The starting design was a 121-residue nanobody set against a largely helical surface of the PRD domain protein (TIGR03582 family) from Dielma fastidiosa. All structures and binding outcomes described here were computed from modelled interfaces, not measured.

Target sequence: MNYISVLRDILKLNHDEIAAVSDDFESINAYLEAHQIIIPDDFQVTLCNHINVMLLRFKTNECAQIEVNEDVYRQVSKRSLDYAEECLTPICRKYGILLNQAEKVLFAIYLQTGISKEDGSCQIIQ

Starting nanobody, numbered sequentially rather than by an antibody scheme: EVQLVESGGRLVRTGGSLRLSCAASGRLSDIDFMGWFRQAPGKEREVVAAINVGRGGTWHADFVKGRFTISRDNAKNTVYLQMNSLKPEDTAVYYCAAIQDVLIGIPKMYWGQGTQVTVSS

Binder F33, in CDR1, lay against target I10, L11, V45 and N49. In CDR2, N52 and T58 hydrogen-bonded to the target backbone at I10 and D9, respectively, while W59 covered target S5, V6 and D9. In CDR3, I99 met target T46, I106 met target V72, P107 met target Y110, and M109 rested on target D42 and F43. The framework took part too: binder F37 and W111 flanked target D42, which formed a salt bridge with binder R45, and binder V47 made a backbone hydrogen bond with target D41.

Each variant carried one binder substitution and was compared with the parent sequence, meaning the best design up to that point.

The F33W variant was predicted to bind far worse. Phenylalanine had fitted against target I10, L11, V45 and N49, whereas with tryptophan the nanobody could not be placed reliably. The larger double ring probably needed more room than this mostly hydrophobic patch offered.

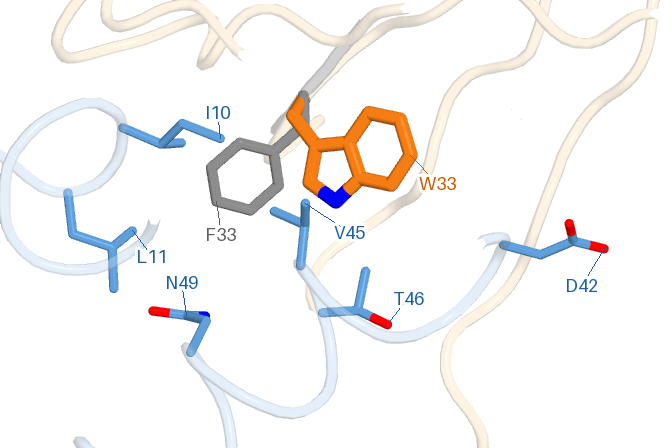
Binder F33W, with the old side chain in gray, the new one in orange, and target I10, L11, D42, V45, T46 and N49 in blue. Only one of the repeated predictions is pictured each time, with dashes for its possible hydrogen bonds; the text follows the consensus of the predictions, so the two can differ.

With G105W, in CDR3, predicted binding was much worse. The glycine had only grazed target L106, and the variant had no dependable binding geometry. Sparse contact need not mean spare room: tryptophan may have crowded the site or prevented a bend that glycine allowed.

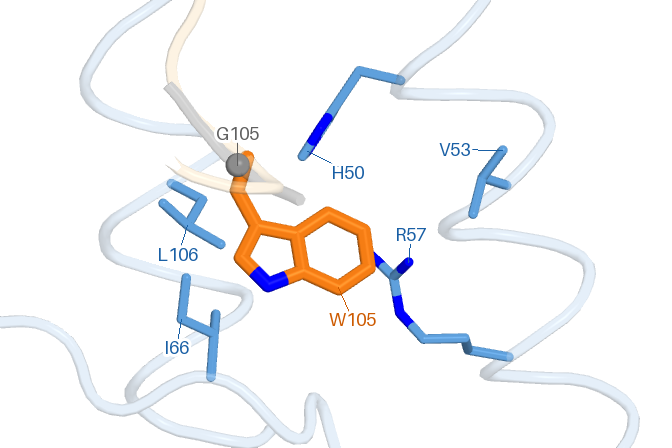
Binder G105W among target H50, V53, R57, I66 and L106.

I106P was predicted to bind better and became the parent sequence. Isoleucine had leaned on target V72, while proline lay against target I109. Elsewhere in the loop, binder D101 gained contact with target T46, and binder P107 with target F43. Proline restricts the backbone, and next to P107 it may have held CDR3 in a shape suited to this surface.

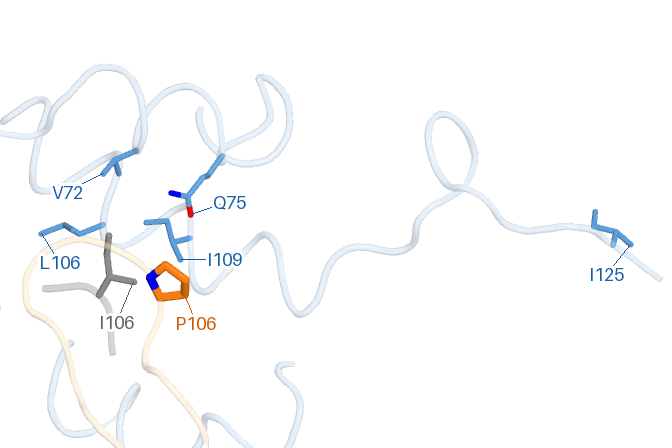
Binder I106P with target V72, Q75, L106, I109 and I125.

The CDR2 substitution G57V gave a far worse binding prediction. Glycine had sat at the very edge of contact with target D9, I10 and K12, and the valine variant yielded no trustworthy arrangement. A branched side chain may have obstructed the loop's close approach.

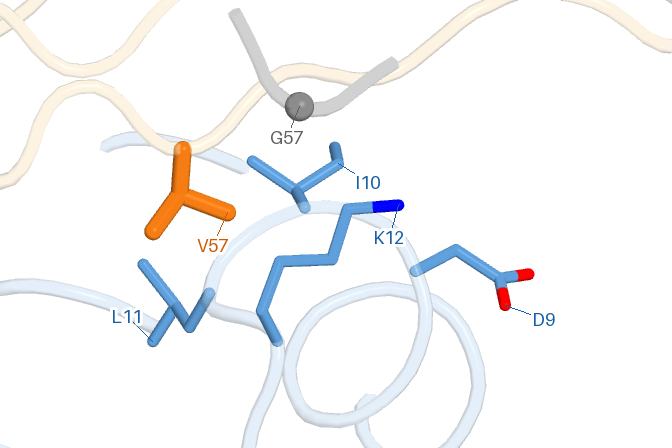
Binder G57V beside target D9, I10, L11 and K12.

P106T was predicted to bind much worse. Where proline had pressed against target I109, threonine merely brushed target V72. Binder D101 gained a hydrogen bond to target Y110, and binder V102 reached target L106. However, binder V47 lost its backbone bond to target D41, and binder W59 and P107 lost their packing against target D9 and T46, respectively. Such scattered changes suggested that loosening CDR3 altered how the whole nanobody sat.

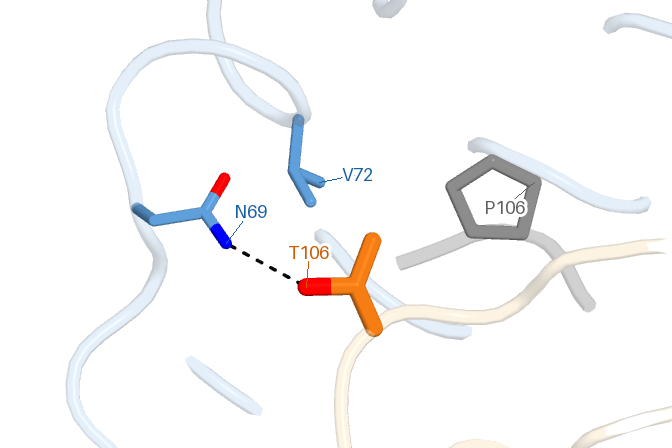
Binder P106T near target N69 and V72, with the old binder superimposed on the new pose.

T58A improved predicted binding and was carried forward alongside I106P. Threonine had shared a backbone-to-backbone hydrogen bond with target D9, whereas alanine hardly met that residue. The contacts therefore did not explain the gain, although a smaller, unbranched side chain might have eased local strain.

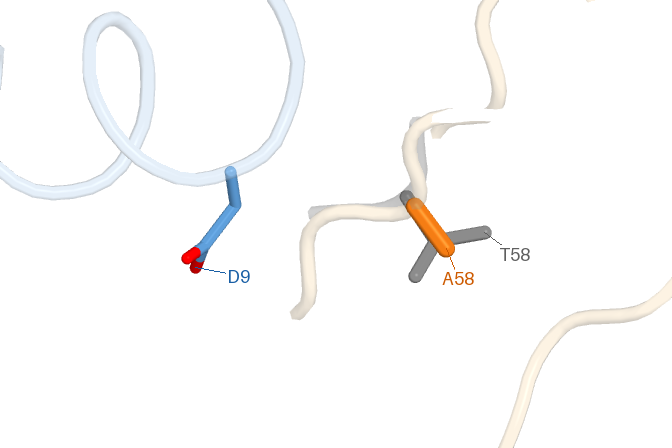
Binder T58A next to target D9.

The G57M variant was predicted to bind far worse than this updated parent sequence. Glycine's faint contact with target D9, I10 and K12 gave way to a complex of uncertain geometry. Methionine is flexible and unbranched, so branching alone seemed an inadequate account of this position.

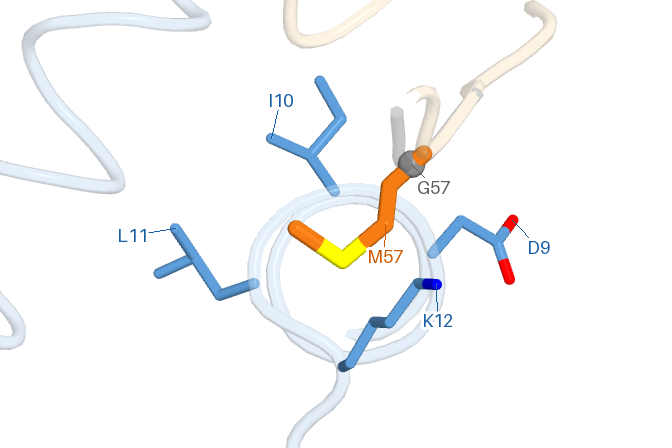
Binder G57M, superimposed on the earlier design's pose, with target D9, I10, L11 and K12.

For I104F, the prediction was much worse binding. The CDR3 isoleucine had rested against target V72, but no reliable placement emerged with phenylalanine. Both side chains are hydrophobic, which pointed to the size or flat shape of the ring as the likely difficulty.

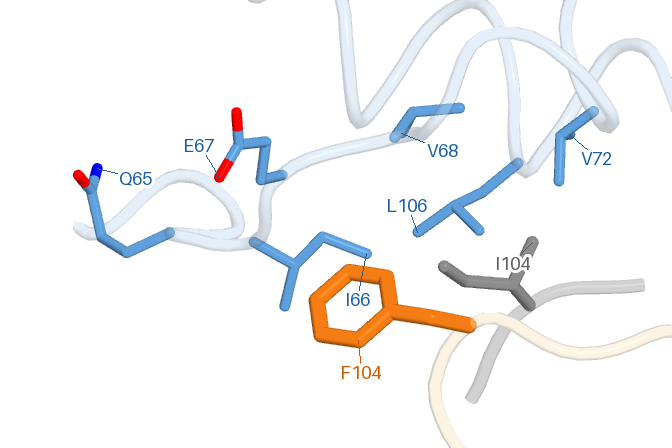
Binder I104F, superimposed on the earlier design's pose, with target residues including I66, V68, V72 and L106.

G57H was predicted to bind far worse. Glycine had skimmed target D9, I10 and K12, while histidine left the binding mode unresolved. Branched, flexible and polar aromatic replacements had now fared alike, suggesting that the site needed either the smallness of glycine or its unusual backbone angles.

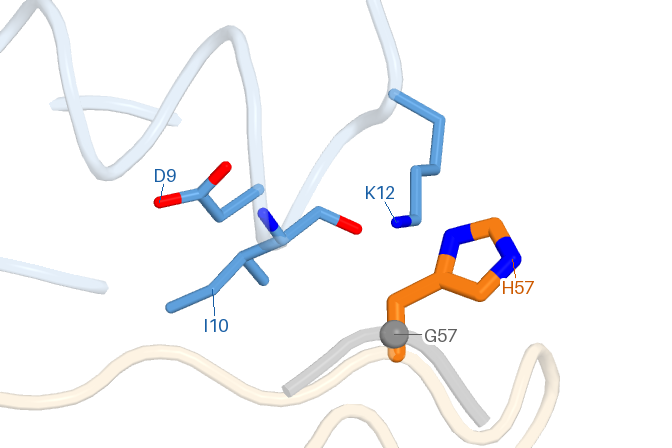
Binder G57H alongside target D9, I10 and K12.

Predicted binding was worse with P106F. In the current parent sequence, proline contacted target F43, I109 and Q126; phenylalanine kept only I109 of these and added target Q75. Binder F33 and P107 lost contact with target T46, though binder I99 gained it and F33 picked up target N49. The ring supplied hydrophobic surface, but apparently could not replace proline's hold on the loop.

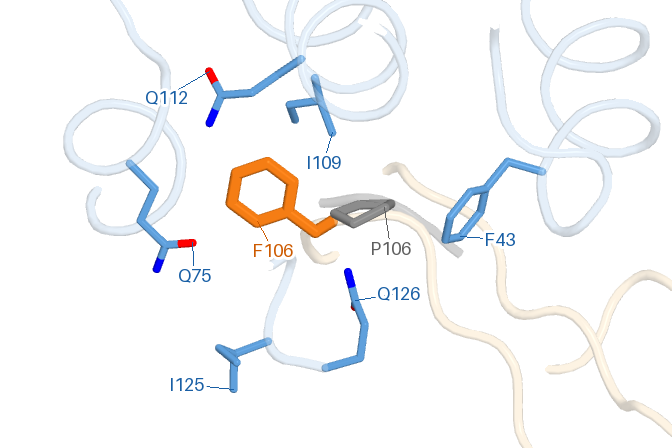
Binder P106F with target F43, Q75, I109, Q112, I125 and Q126.

The P106G variant was predicted to bind much worse. Glycine gave up proline's contacts with target F43, I109 and Q126 and scarcely reached target V72. Binder I104 and P107 also came away from target V72 and T46, respectively, and new packing by binder F33, I99 and V102 did not compensate. Proline had outperformed isoleucine, threonine, phenylalanine and glycine, plausibly because it combined nonpolar contact with a constrained backbone.

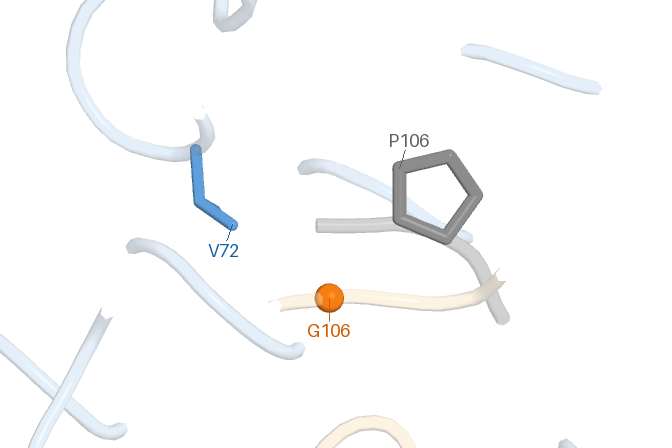
Binder P106G near target V72, with the old binder superimposed on the new pose.

L103V, in CDR3, led to worse predicted binding. Leucine and valine both lay against target I66, so the contacts offered no clear explanation. Valine is shorter and branches nearer the backbone, which may have made the fit less snug.

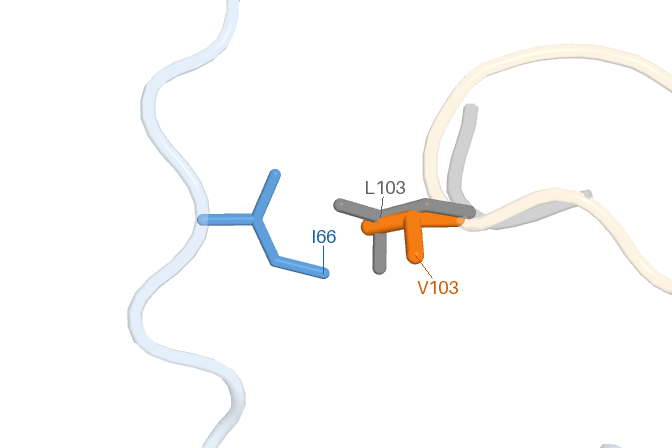
Binder L103V beside target I66.

With F33L, the nanobody was predicted to bind far worse. The ring in the parent sequence contacted target I10, V45 and T46, and the leucine variant could not be positioned with any certainty. Hydrophobic character alone appeared insufficient for this patch.

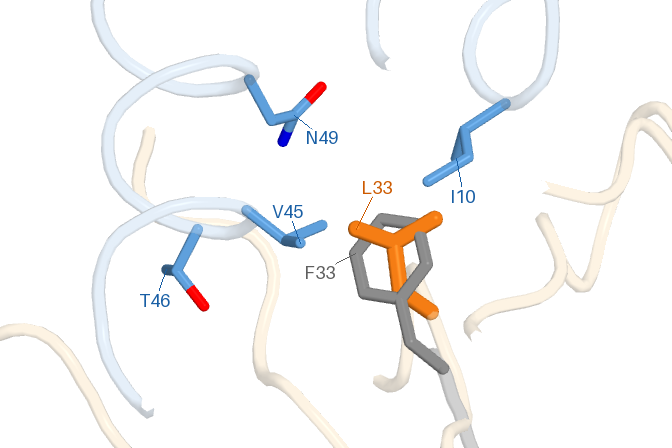
Binder F33L with target I10, V45, T46 and N49.

F33I also made predicted binding much worse. No credible complex emerged to replace the one in which phenylalanine met target I10, V45 and T46. With a larger aromatic and both aliphatic replacements disfavored, the site seemed to select for the size and flatness of a phenyl ring.

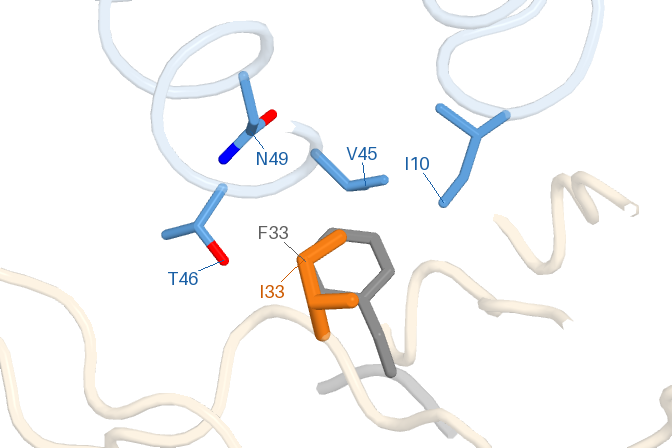
Binder F33I facing target I10, V45, T46 and N49.

W59Y was predicted to bind about as well as the parent sequence, which kept its tryptophan. That residue had covered target M1, S5, V6 and D9 and hydrogen-bonded to S5. Tyrosine covered target S5, V6 and I10 and bonded to target Q44 instead. Binder E46 also gained contact with target D41, and binder D101 a hydrogen bond to target N49. One aromatic hydrogen-bond donor could apparently stand in for the other.

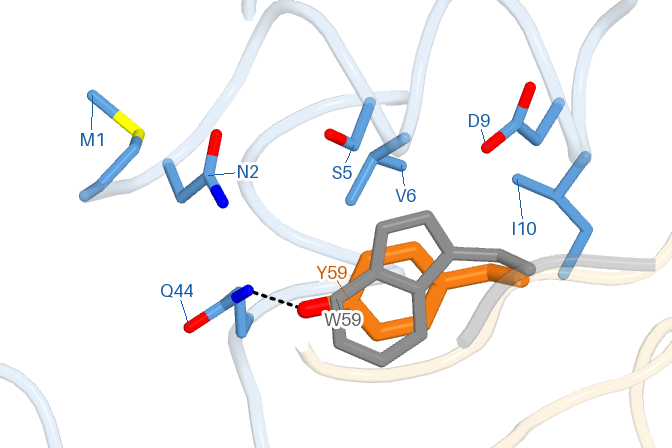
Binder W59Y with target residues including S5, V6, D9, I10 and Q44.

The N52V substitution was predicted to make binding far worse. Asparagine made only glancing contact with target I10 in the parent sequence, and with valine the nanobody's placement became doubtful. So light a contact explained little, but N52 had bonded to the backbone of target I10 in the starting design, something a valine side chain cannot do.

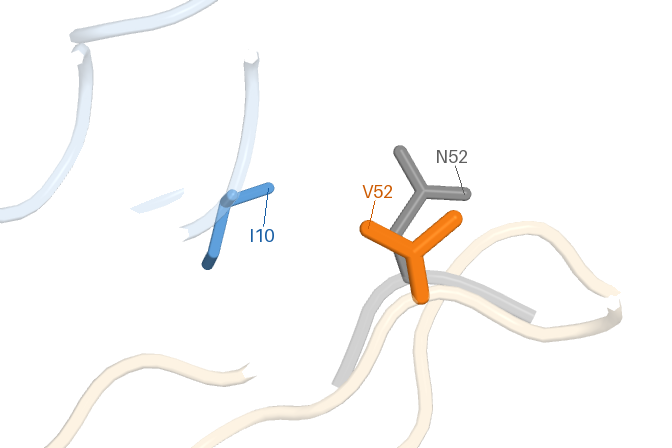
Binder N52V, superimposed on the earlier design's pose, near target I10.

M109Y was predicted to bind better, and it joined I106P and T58A in the parent sequence. Tyrosine preserved methionine's packing against target D42 and F43 while adding hydrogen bonds to target T46 and the backbone of D42. Binder D101 also bonded to target N49, although binder I104 and P107 lost contact with target V72 and F43, respectively. A ring bearing a hydroxyl probably suited this mixture of nonpolar surface and polar groups.

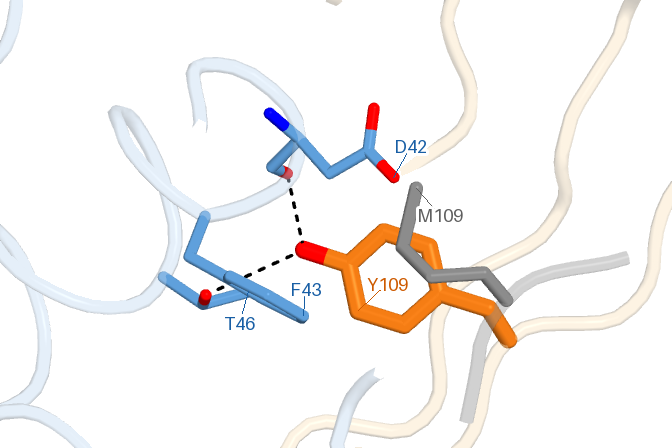
Binder M109Y with target D42, F43 and T46.

For V102P, predicted binding was better, and the substitution was kept. Neither valine nor proline touched the target consistently, but the neighboring binder L103 gained contact with target N49. The benefit was presumably indirect, with proline shaping CDR3 so that its neighbor was better presented.

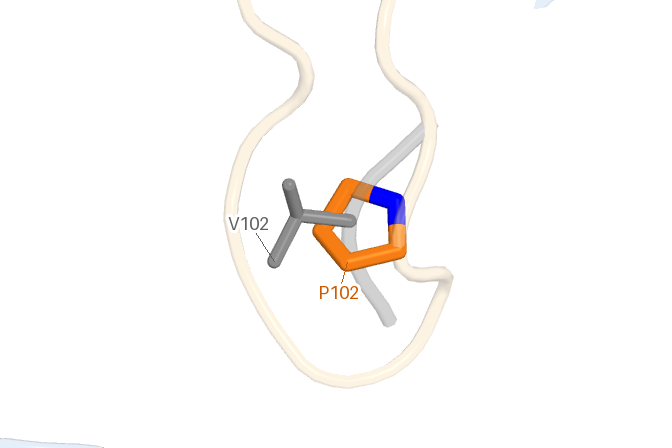
Binder V102P, with no target residue close enough to be drawn.

The best design overall combined T58A, V102P, I106P and M109Y. It was predicted to bind far better than the starting design, and its interface was modelled with confidence.

Final sequence: EVQLVESGGRLVRTGGSLRLSCAASGRLSDIDFMGWFRQAPGKEREVVAAINVGRGGAWHADFVKGRFTISRDNAKNTVYLQMNSLKPEDTAVYYCAAIQDPLIGPPKYYWGQGTQVTVSS

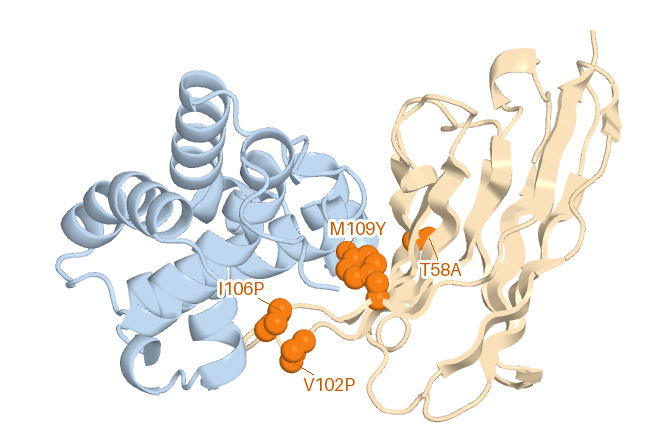
The whole final complex, with the target in pale blue, the binder in pale orange and the side chains that differ from the start as orange spheres.

Taken together, the predictions favored aromatic side chains matched to particular patches. These were phenylalanine at binder position 33 against target I10, L11 and V45, tryptophan or tyrosine at 59 over target S5 and V6, and tyrosine at 109 for packing and hydrogen bonding around target D42, F43 and T46. In the final model, binder F37, R45 and W111 still surrounded target D42, binder V47 held target D41, and binder D101 bonded to target N49, though none of these positions was varied.

The predictions also favored a constrained, largely nonpolar CDR3, with proline at 102, leucine at 103 against target N49 and V53, isoleucine at 104, and proline at 106 against target V72, I109 and I125. In CDR2 they preferred asparagine at 52, within reach of the backbone of target I10, along with glycine at 57 and alanine at 58. They argued against adding a side chain at binder position 57, placing bulky rings at 104 or 105, using valine at 52 or 103, and giving up either the phenyl ring at 33 or the proline at 106.